# Recognition of the toxin RelE by a minibinder

The target is the addiction module toxin RelE from Mediterranea.

Target sequence: MDTLKIKWHKRAQVYFDSINTWYLHNLGEQAASHFSKDVLKTTELLSHFPMMGTVDAFYSKGKRIYYSFLIHPKYRIVYRFTKTTLYIVALRATAMKG

Starting binder sequence: MEELRRLVAEAAEIFRANGGQAQKNLLRRIFAQVKANYTAYMLRIFAEAVEQLGISWEEDVRKSGAGFTEEEIDEVLARIQRVADRIVDIANQ

Structure prediction before any mutation:
């Protein structure tokens, strides 16, 4: 059994950092820490069991199949994987209209 | 291992009985990997996977409009959480 290496797309890393900063400034250090820990815990889980996500129809319009996985009611990780590597390609909010 | 098999069978039956065939199938696939690397670390990861399968089942039920009450959903989730907690107990032995 092989644990996948985790690689973050640059844009996904930028979005993760921006969301973390938003939580820190608007809701405080505990909220920001909770968000970042949930994201990192989820990536660890997926590095062992990448098949647990659901196919993301929006990202899977091309030749590659992308998956999404719920983190906190507000966010999903969008990812793909190979035999060796888990690629984190996006974080996106689950509630966009407001 | 025998205790873990019993717990997995319990969780599989909970999912089967409540329209969670997808979660049951994933549980079995994941369990095969845990059997191949039976360590305290993998059991803790497995327990997290079991919890997340419960969340996945809840999401499916709410999206499908399958007619579960909030109390029924809470009861299924509590039963799955109990299985996950017992897996953590094994990991701590």
């Amino acid at each position: 059994m092989d644990t996948l290496k985790i690689k973050w797309h640059k844009r996904a890393q930028v979005y993760f950092d921006s969301i973390n900063t938003w939580y820190l400034h608007n809701l405080g250090e505990q909220a920001a820490s909770h968000f970042s820990k949930d994201v990192l815990k989820t990536t660890e889980l997926l590095s062992h069991f990448p098949m647990m996500g659901t196919v993301d129809a929006f990202y899977s319009k091309g030749k590659r199949i992308y998956y999404s996985f719920l983190i906190h009611p507000k966010y999903r990780i969008v990812y793909r994987f190979t035999k060796t590597t888990l690629y984190i390609v996006a974080l996106r909010a689950t509630a966009m209209k407001g | 291992m025998e205790e873990l098999r019993r717990l997995v069978a319990e969780a599989a039956e909970i999912f089967r009985a409540n329209g969670g065939q997808a979660q049951k199938n994933l549980l079995r696939r994941i369990f095969a990997q845990v059997k191949a690397n039976y360590t305290a670390y993998m059991l803790r990861i497995f327990a997290e996977a079991v919890e997340q399968l419960g969340i996945s089942w809840e999401e499916d039920v709410r999206k499908s409009g399958a007619g579960f009450t909030e109390e029924e959903i809470d009861e299924v989730l509590a039963r799955i959480q109990r299985v996950a907690d017992r897996i953590v107990d094994i990991a701590n032995q």

All structures and effects on binding described here are computed predictions, not laboratory measurements.

## 1. I45→H

After I45→H, the predicted affinity for the target is lower. In the binder's third helix, I45 rests against target E44, H48 and F49. Histidine keeps these neighbors and adds a hydrogen bond to H48, which apparently does not repay the cost of burying a polar ring. The starting design remains the running best.

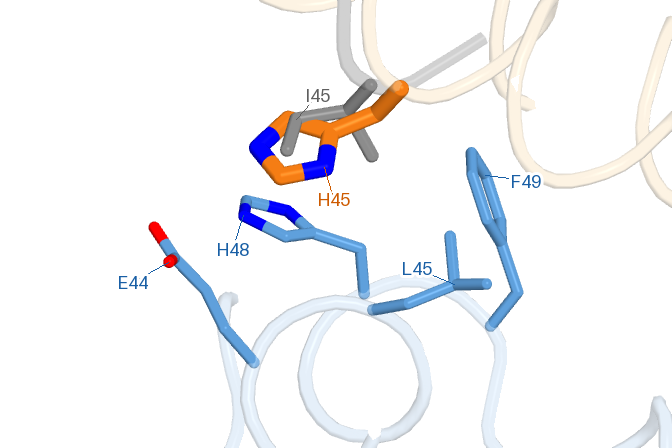
I45→H beside target E44, L45, H48 and F49, with the old side chain gray, the new one orange and target residues blue. Here and below, any dashes link polar atoms that lie close in one sampled model; some don't hold up in repeat predictions, and the text doesn't count them.

## 2. Q33→I

For the Q33→I variant, the predicted result is a gain in binding over the running best. Glutamine, in the second helix, touches target F49 and hydrogen-bonds to the backbone of target H48. Isoleucine gives up that bond but keeps F49, which binder V34 now also meets. Nonpolar cover for the ring seems the more valuable, and the mutation is kept.

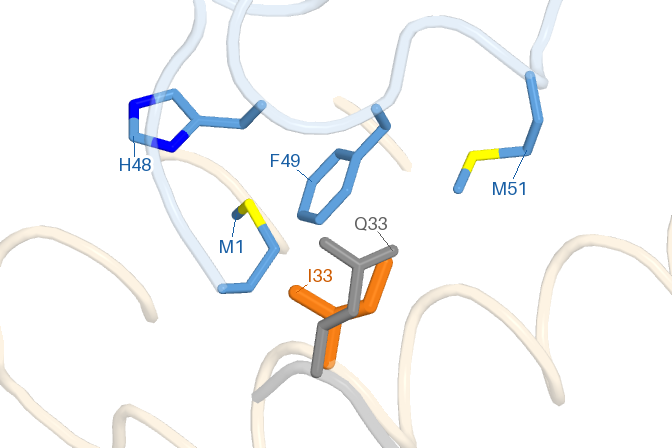
Q33→I near target H48, F49 and M51.

## 3. I30→A + I45→N

Once I30→A + I45→N is introduced, the binder is predicted to become much weaker. Both isoleucines contact target F49, and I30 also reaches target M52. The variant cannot be placed reliably on the target. Loss of hydrophobic bulk is a likely cause, though neither mutation can be singled out.

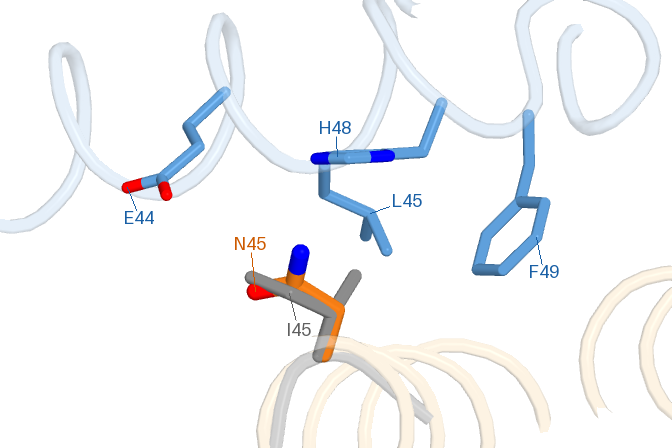
I45→N overlaid on the earlier pose, with target E44, L45, H48 and F49.

## 4. E48→H + A49→S

It seems that E48→H + A49→S, when placed in the running best, is highly unfavorable to predicted binding. Binder E48 forms a salt bridge with target K41, while binder A49 fits against target F49 and M52. No dependable complex emerges, perhaps because the charge pair is lost or a hydroxyl enters nonpolar surroundings.

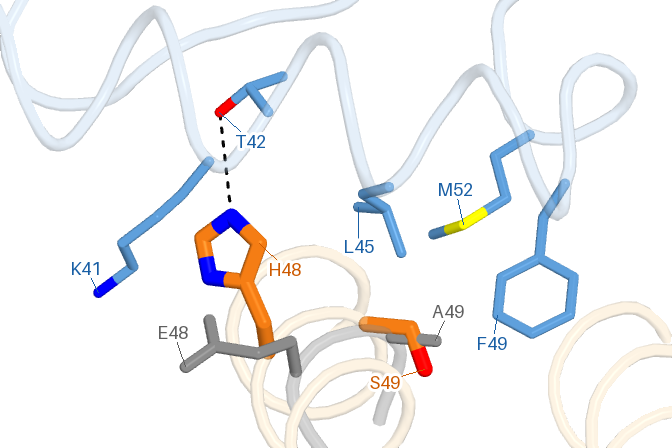
E48→H + A49→S with target K41, L45, F49 and M52.

## 5. I30→K + Q52→V

Carrying I30→K + Q52→V, the modelled complex appears far less stable than the running best, and its geometry is uncertain. Lysine would bring a charge to where I30 meets target F49 and M52. Valine may be too short to follow glutamine across target L45 and F69. Either could be responsible.

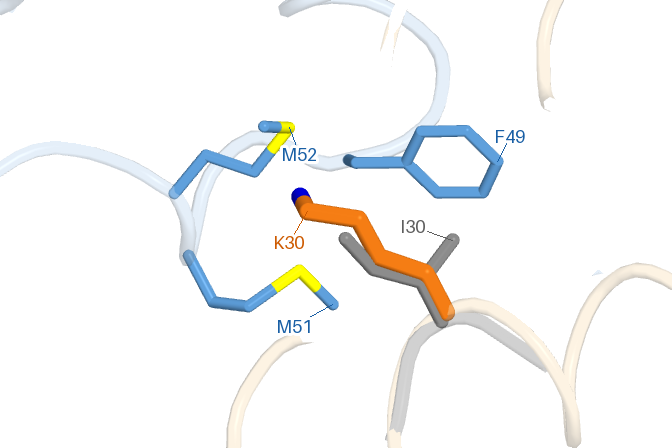
I30→K overlaid on the earlier pose, with target F49, M51 and M52.

## 6. R29→E + E48→F

After R29→E + E48→F, the computed affinity is higher. Binder position 29 touches target M51 with either charge. Phenylalanine trades the salt bridge for packing against target K41 and L45, and binder I45 now reaches L45 too. The ring plausibly extends the hydrophobic interface along the lysine's hydrocarbon stem, although this variant does not separate the mutations. Both are carried forward.

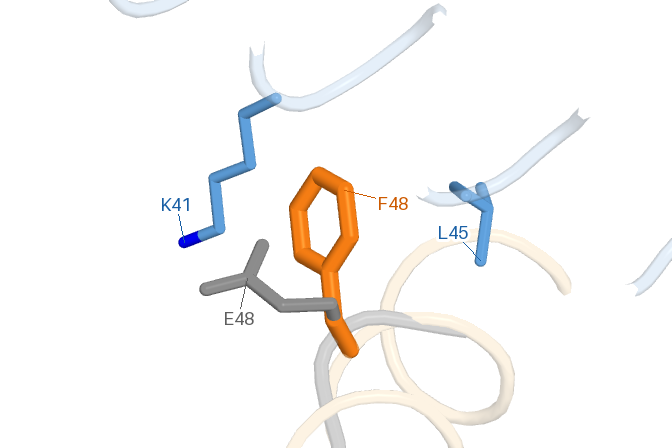
E48→F with target K41 and L45.

## 7. Y41→M + L53→A

When Y41→M + L53→A is examined for binding, the prediction is a large loss relative to the running best. Binder Y41 both lies against and hydrogen-bonds to target E44 and H48, and binder L53 covers target M52. Methionine lacks the hydroxyl and alanine the reach, either of which may explain why no convincing arrangement is found.

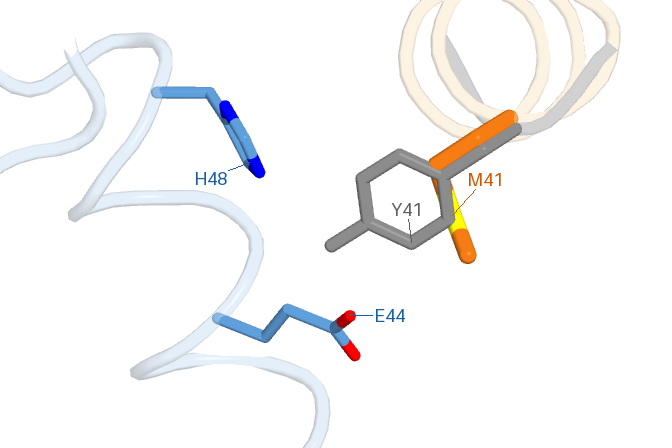
Y41→M overlaid on the earlier pose, with target E44 and H48.

## 8. A22→R

Once A22→R is introduced, the binder is expected to be much weaker. A22, in the second helix, has no persistent target contact, and arginine only grazes target T54. Elsewhere, binder L26, V34 and Y41 lose their packing with target M52, F49 and H48, respectively, suggesting that the binder sits differently. The variant is set aside.

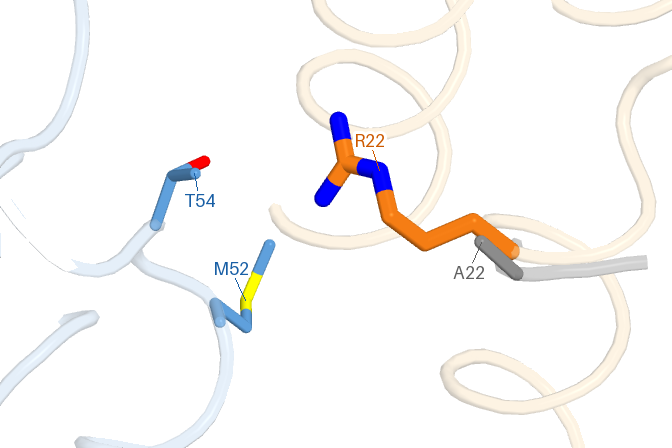
A22→R near target M52 and T54.

## 9. A22→R + K24→E

Placed in the running best, A22→R + K24→E seems favorable to predicted binding. Arginine again just brushes target T54, and binder position 24 makes no lasting target contact before or after. K24→E is all that distinguishes this variant from the previous one, yet the contacts do not explain the reversal. Charge balance within the binder is one possibility. Both mutations are kept.

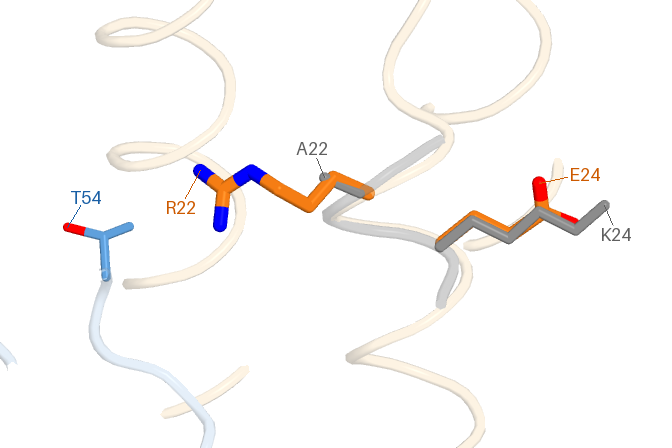
A22→R + K24→E with target T54.

## 10. I30→M + F48→Q

Carrying I30→M + F48→Q, the modelled complex appears less stable than the running best. Methionine preserves isoleucine's contacts with target F49 and M52, whereas glutamine retains target K41 but loses L45. That loss is a plausible cause, though methionine's flexibility may also carry a cost.

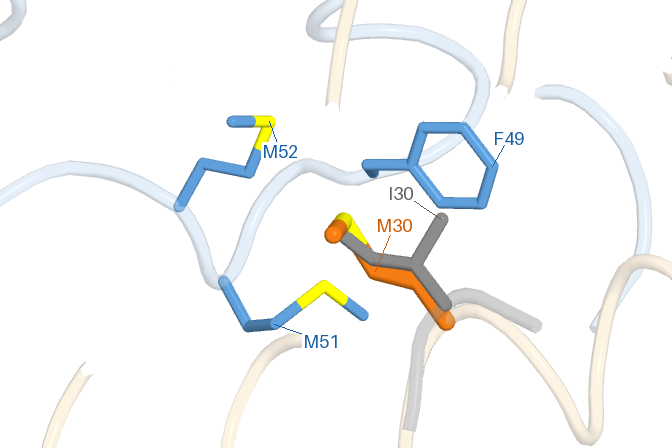
I30→M with target F49, M51 and M52.

## 11. M42→Q + K63→Q

After M42→Q + K63→Q, the predicted affinity is lower. Binder position 42 exchanges packing against target H48 and F49 for a hydrogen bond to H48, and binder Y41 stops packing against target E44. Replacing binder K63 removes a positive charge near target R76, but any relief from repulsion seems outweighed.

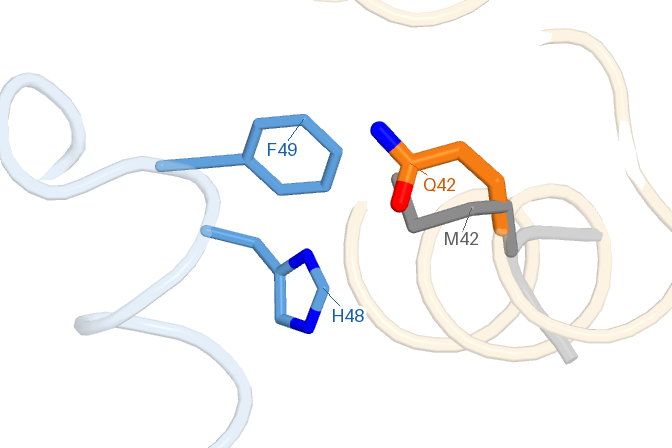
M42→Q with target H48 and F49.

## 12. A49→E + I55→F

For A49→E + I55→F, the computed result is a large loss of binding relative to the running best, with no trustworthy placement. Glutamate would push a charge into alanine's position against target F49 and M52. Phenylalanine may also fit poorly where binder I55 meets target H72.

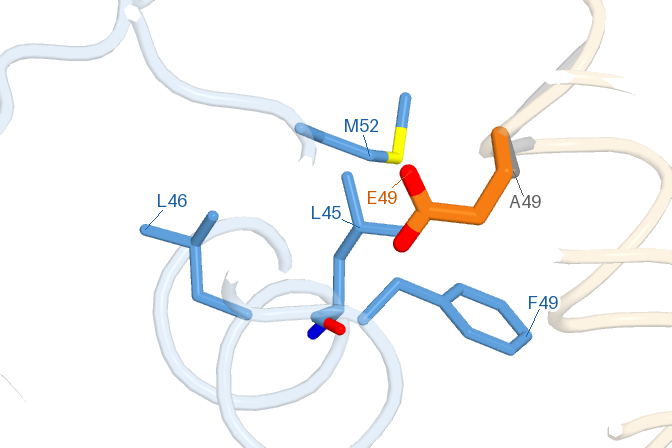
A49→E overlaid on the earlier pose, with target L45, F49 and M52.

## 13. I33→F + Q52→E

Once I33→F + Q52→E is introduced, the binder is predicted to become far weaker, and its position is unresolved. A rigid ring might crowd target F49 where isoleucine fits, while glutamate would charge the side chain lying on target L45 and F69. The two effects cannot be separated.

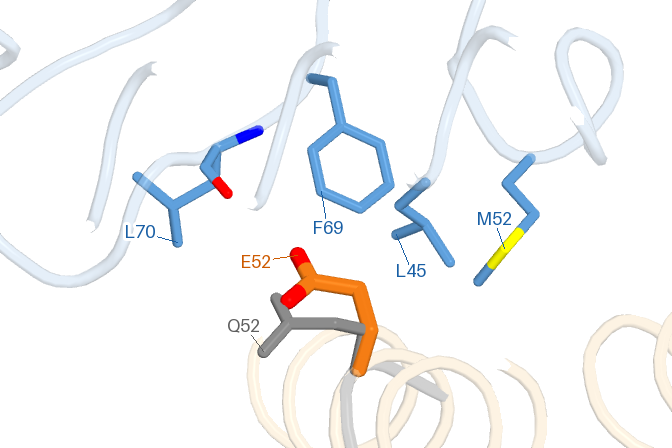
Q52→E overlaid on the earlier pose, with target L45, M52, F69 and L70.

## 14. I33→T + A49→L

It seems that I33→T + A49→L is strongly unfavorable to modelled binding. Both original residues touch target F49, with alanine also meeting target M52, and the variant has no well-defined binding mode. Threonine offers less nonpolar surface, and leucine, though hydrophobic, may be too large for alanine's space.

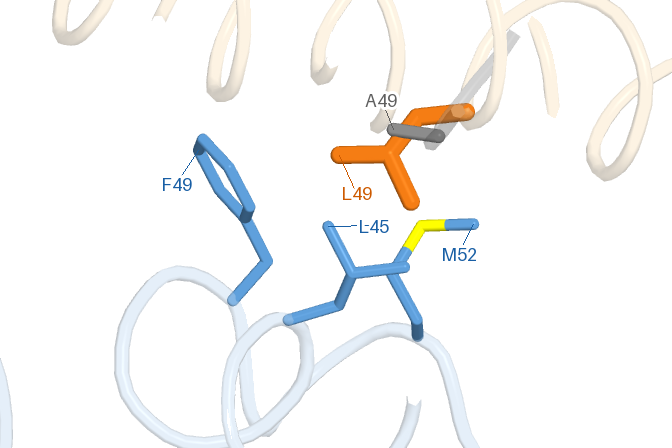
A49→L with target L45, F49 and M52.

## 15. F48→N

Carrying F48→N, the predicted complex appears less stable than the running best. Phenylalanine lies against target K41 and L45, which the short, polar asparagine hardly reaches. This single mutation supports a contribution from the ring itself.

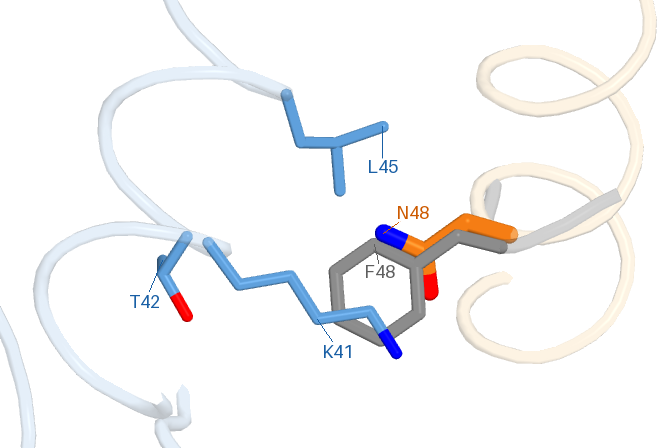
F48→N with target K41, T42 and L45.

## 16. I30→L + I45→K

After I30→L + I45→K, the expected affinity is lower. Leucine keeps target F49 and M52 and, along with binder I33, gains target M51. Lysine forms a salt bridge with target E44 but loses target L45 and F49, while binder Y41 loses its packing with E44. The new contacts probably fail to make up for the lost packing, though neither mutation is tested alone.

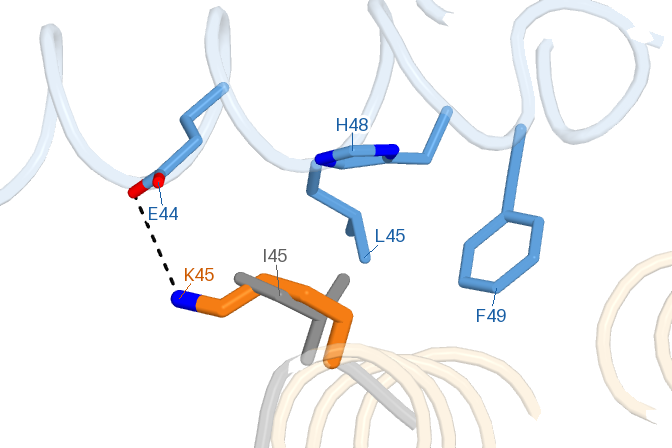
I45→K with target E44, L45, H48 and F49.

## 17. F48→L

When F48→L is examined for binding, the prediction is a loss relative to the running best. Leucine still contacts target K41 and L45, but binder I45 loses target L45 and binder I55 loses target H72. Hydrophobicity alone seems insufficient here, and the larger, flat ring may help seat the whole helix.

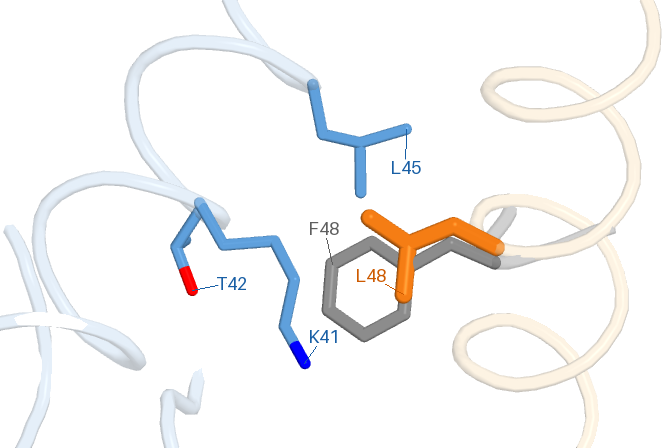
F48→L with target K41, T42 and L45.

## What RelE wants from a binder

The best design carries Q33→I + R29→E + E48→F + A22→R + K24→E and is predicted to bind far better than the start.

Its sequence: MEELRRLVAEAAEIFRANGGQRQENLLREIFAIVKANYTAYMLRIFAFAVEQLGISWEEDVRKSGAGFTEEEIDEVLARIQRVADRIVDIANQ

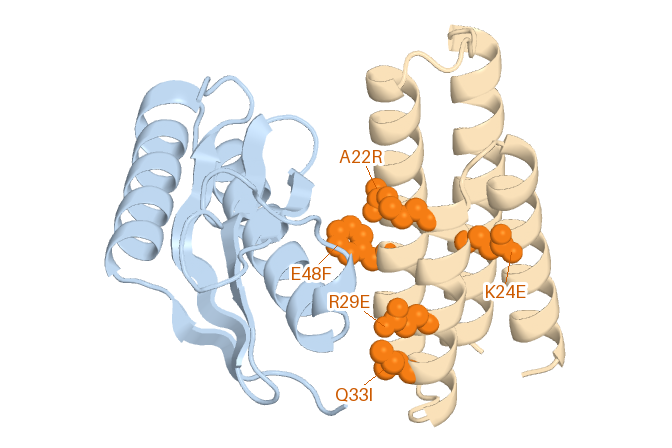
The final complex, with the target pale blue, the binder pale orange and side chains that differ from the start as orange spheres.

The predictions favor a hydrophobic face, built from the binder's second and third helices, over target L45, F49, M51 and M52. On the binder, this means isoleucines at 30, 33 and 45, a small alanine at 49 and an aromatic ring at 48, supported by L26, V34, M42 and L53. Single mutations back the choices at 33, 45 and 48, while the others rest on paired mutations or contacts alone.

Around this face, the favored design keeps binder Y41 hydrogen-bonded to target E44 and H48, neutral Q52 against target L45 and F69, I55 against target H72, and E59 paired with target R76.

The predictions disfavor polar or charged groups in the hydrophobic center, even when they add a hydrogen bond or salt bridge, and they caution against large changes in size there. Arginine at binder position 22 is favored only alongside glutamate at 24, so residues that do not touch the target also deserve attention.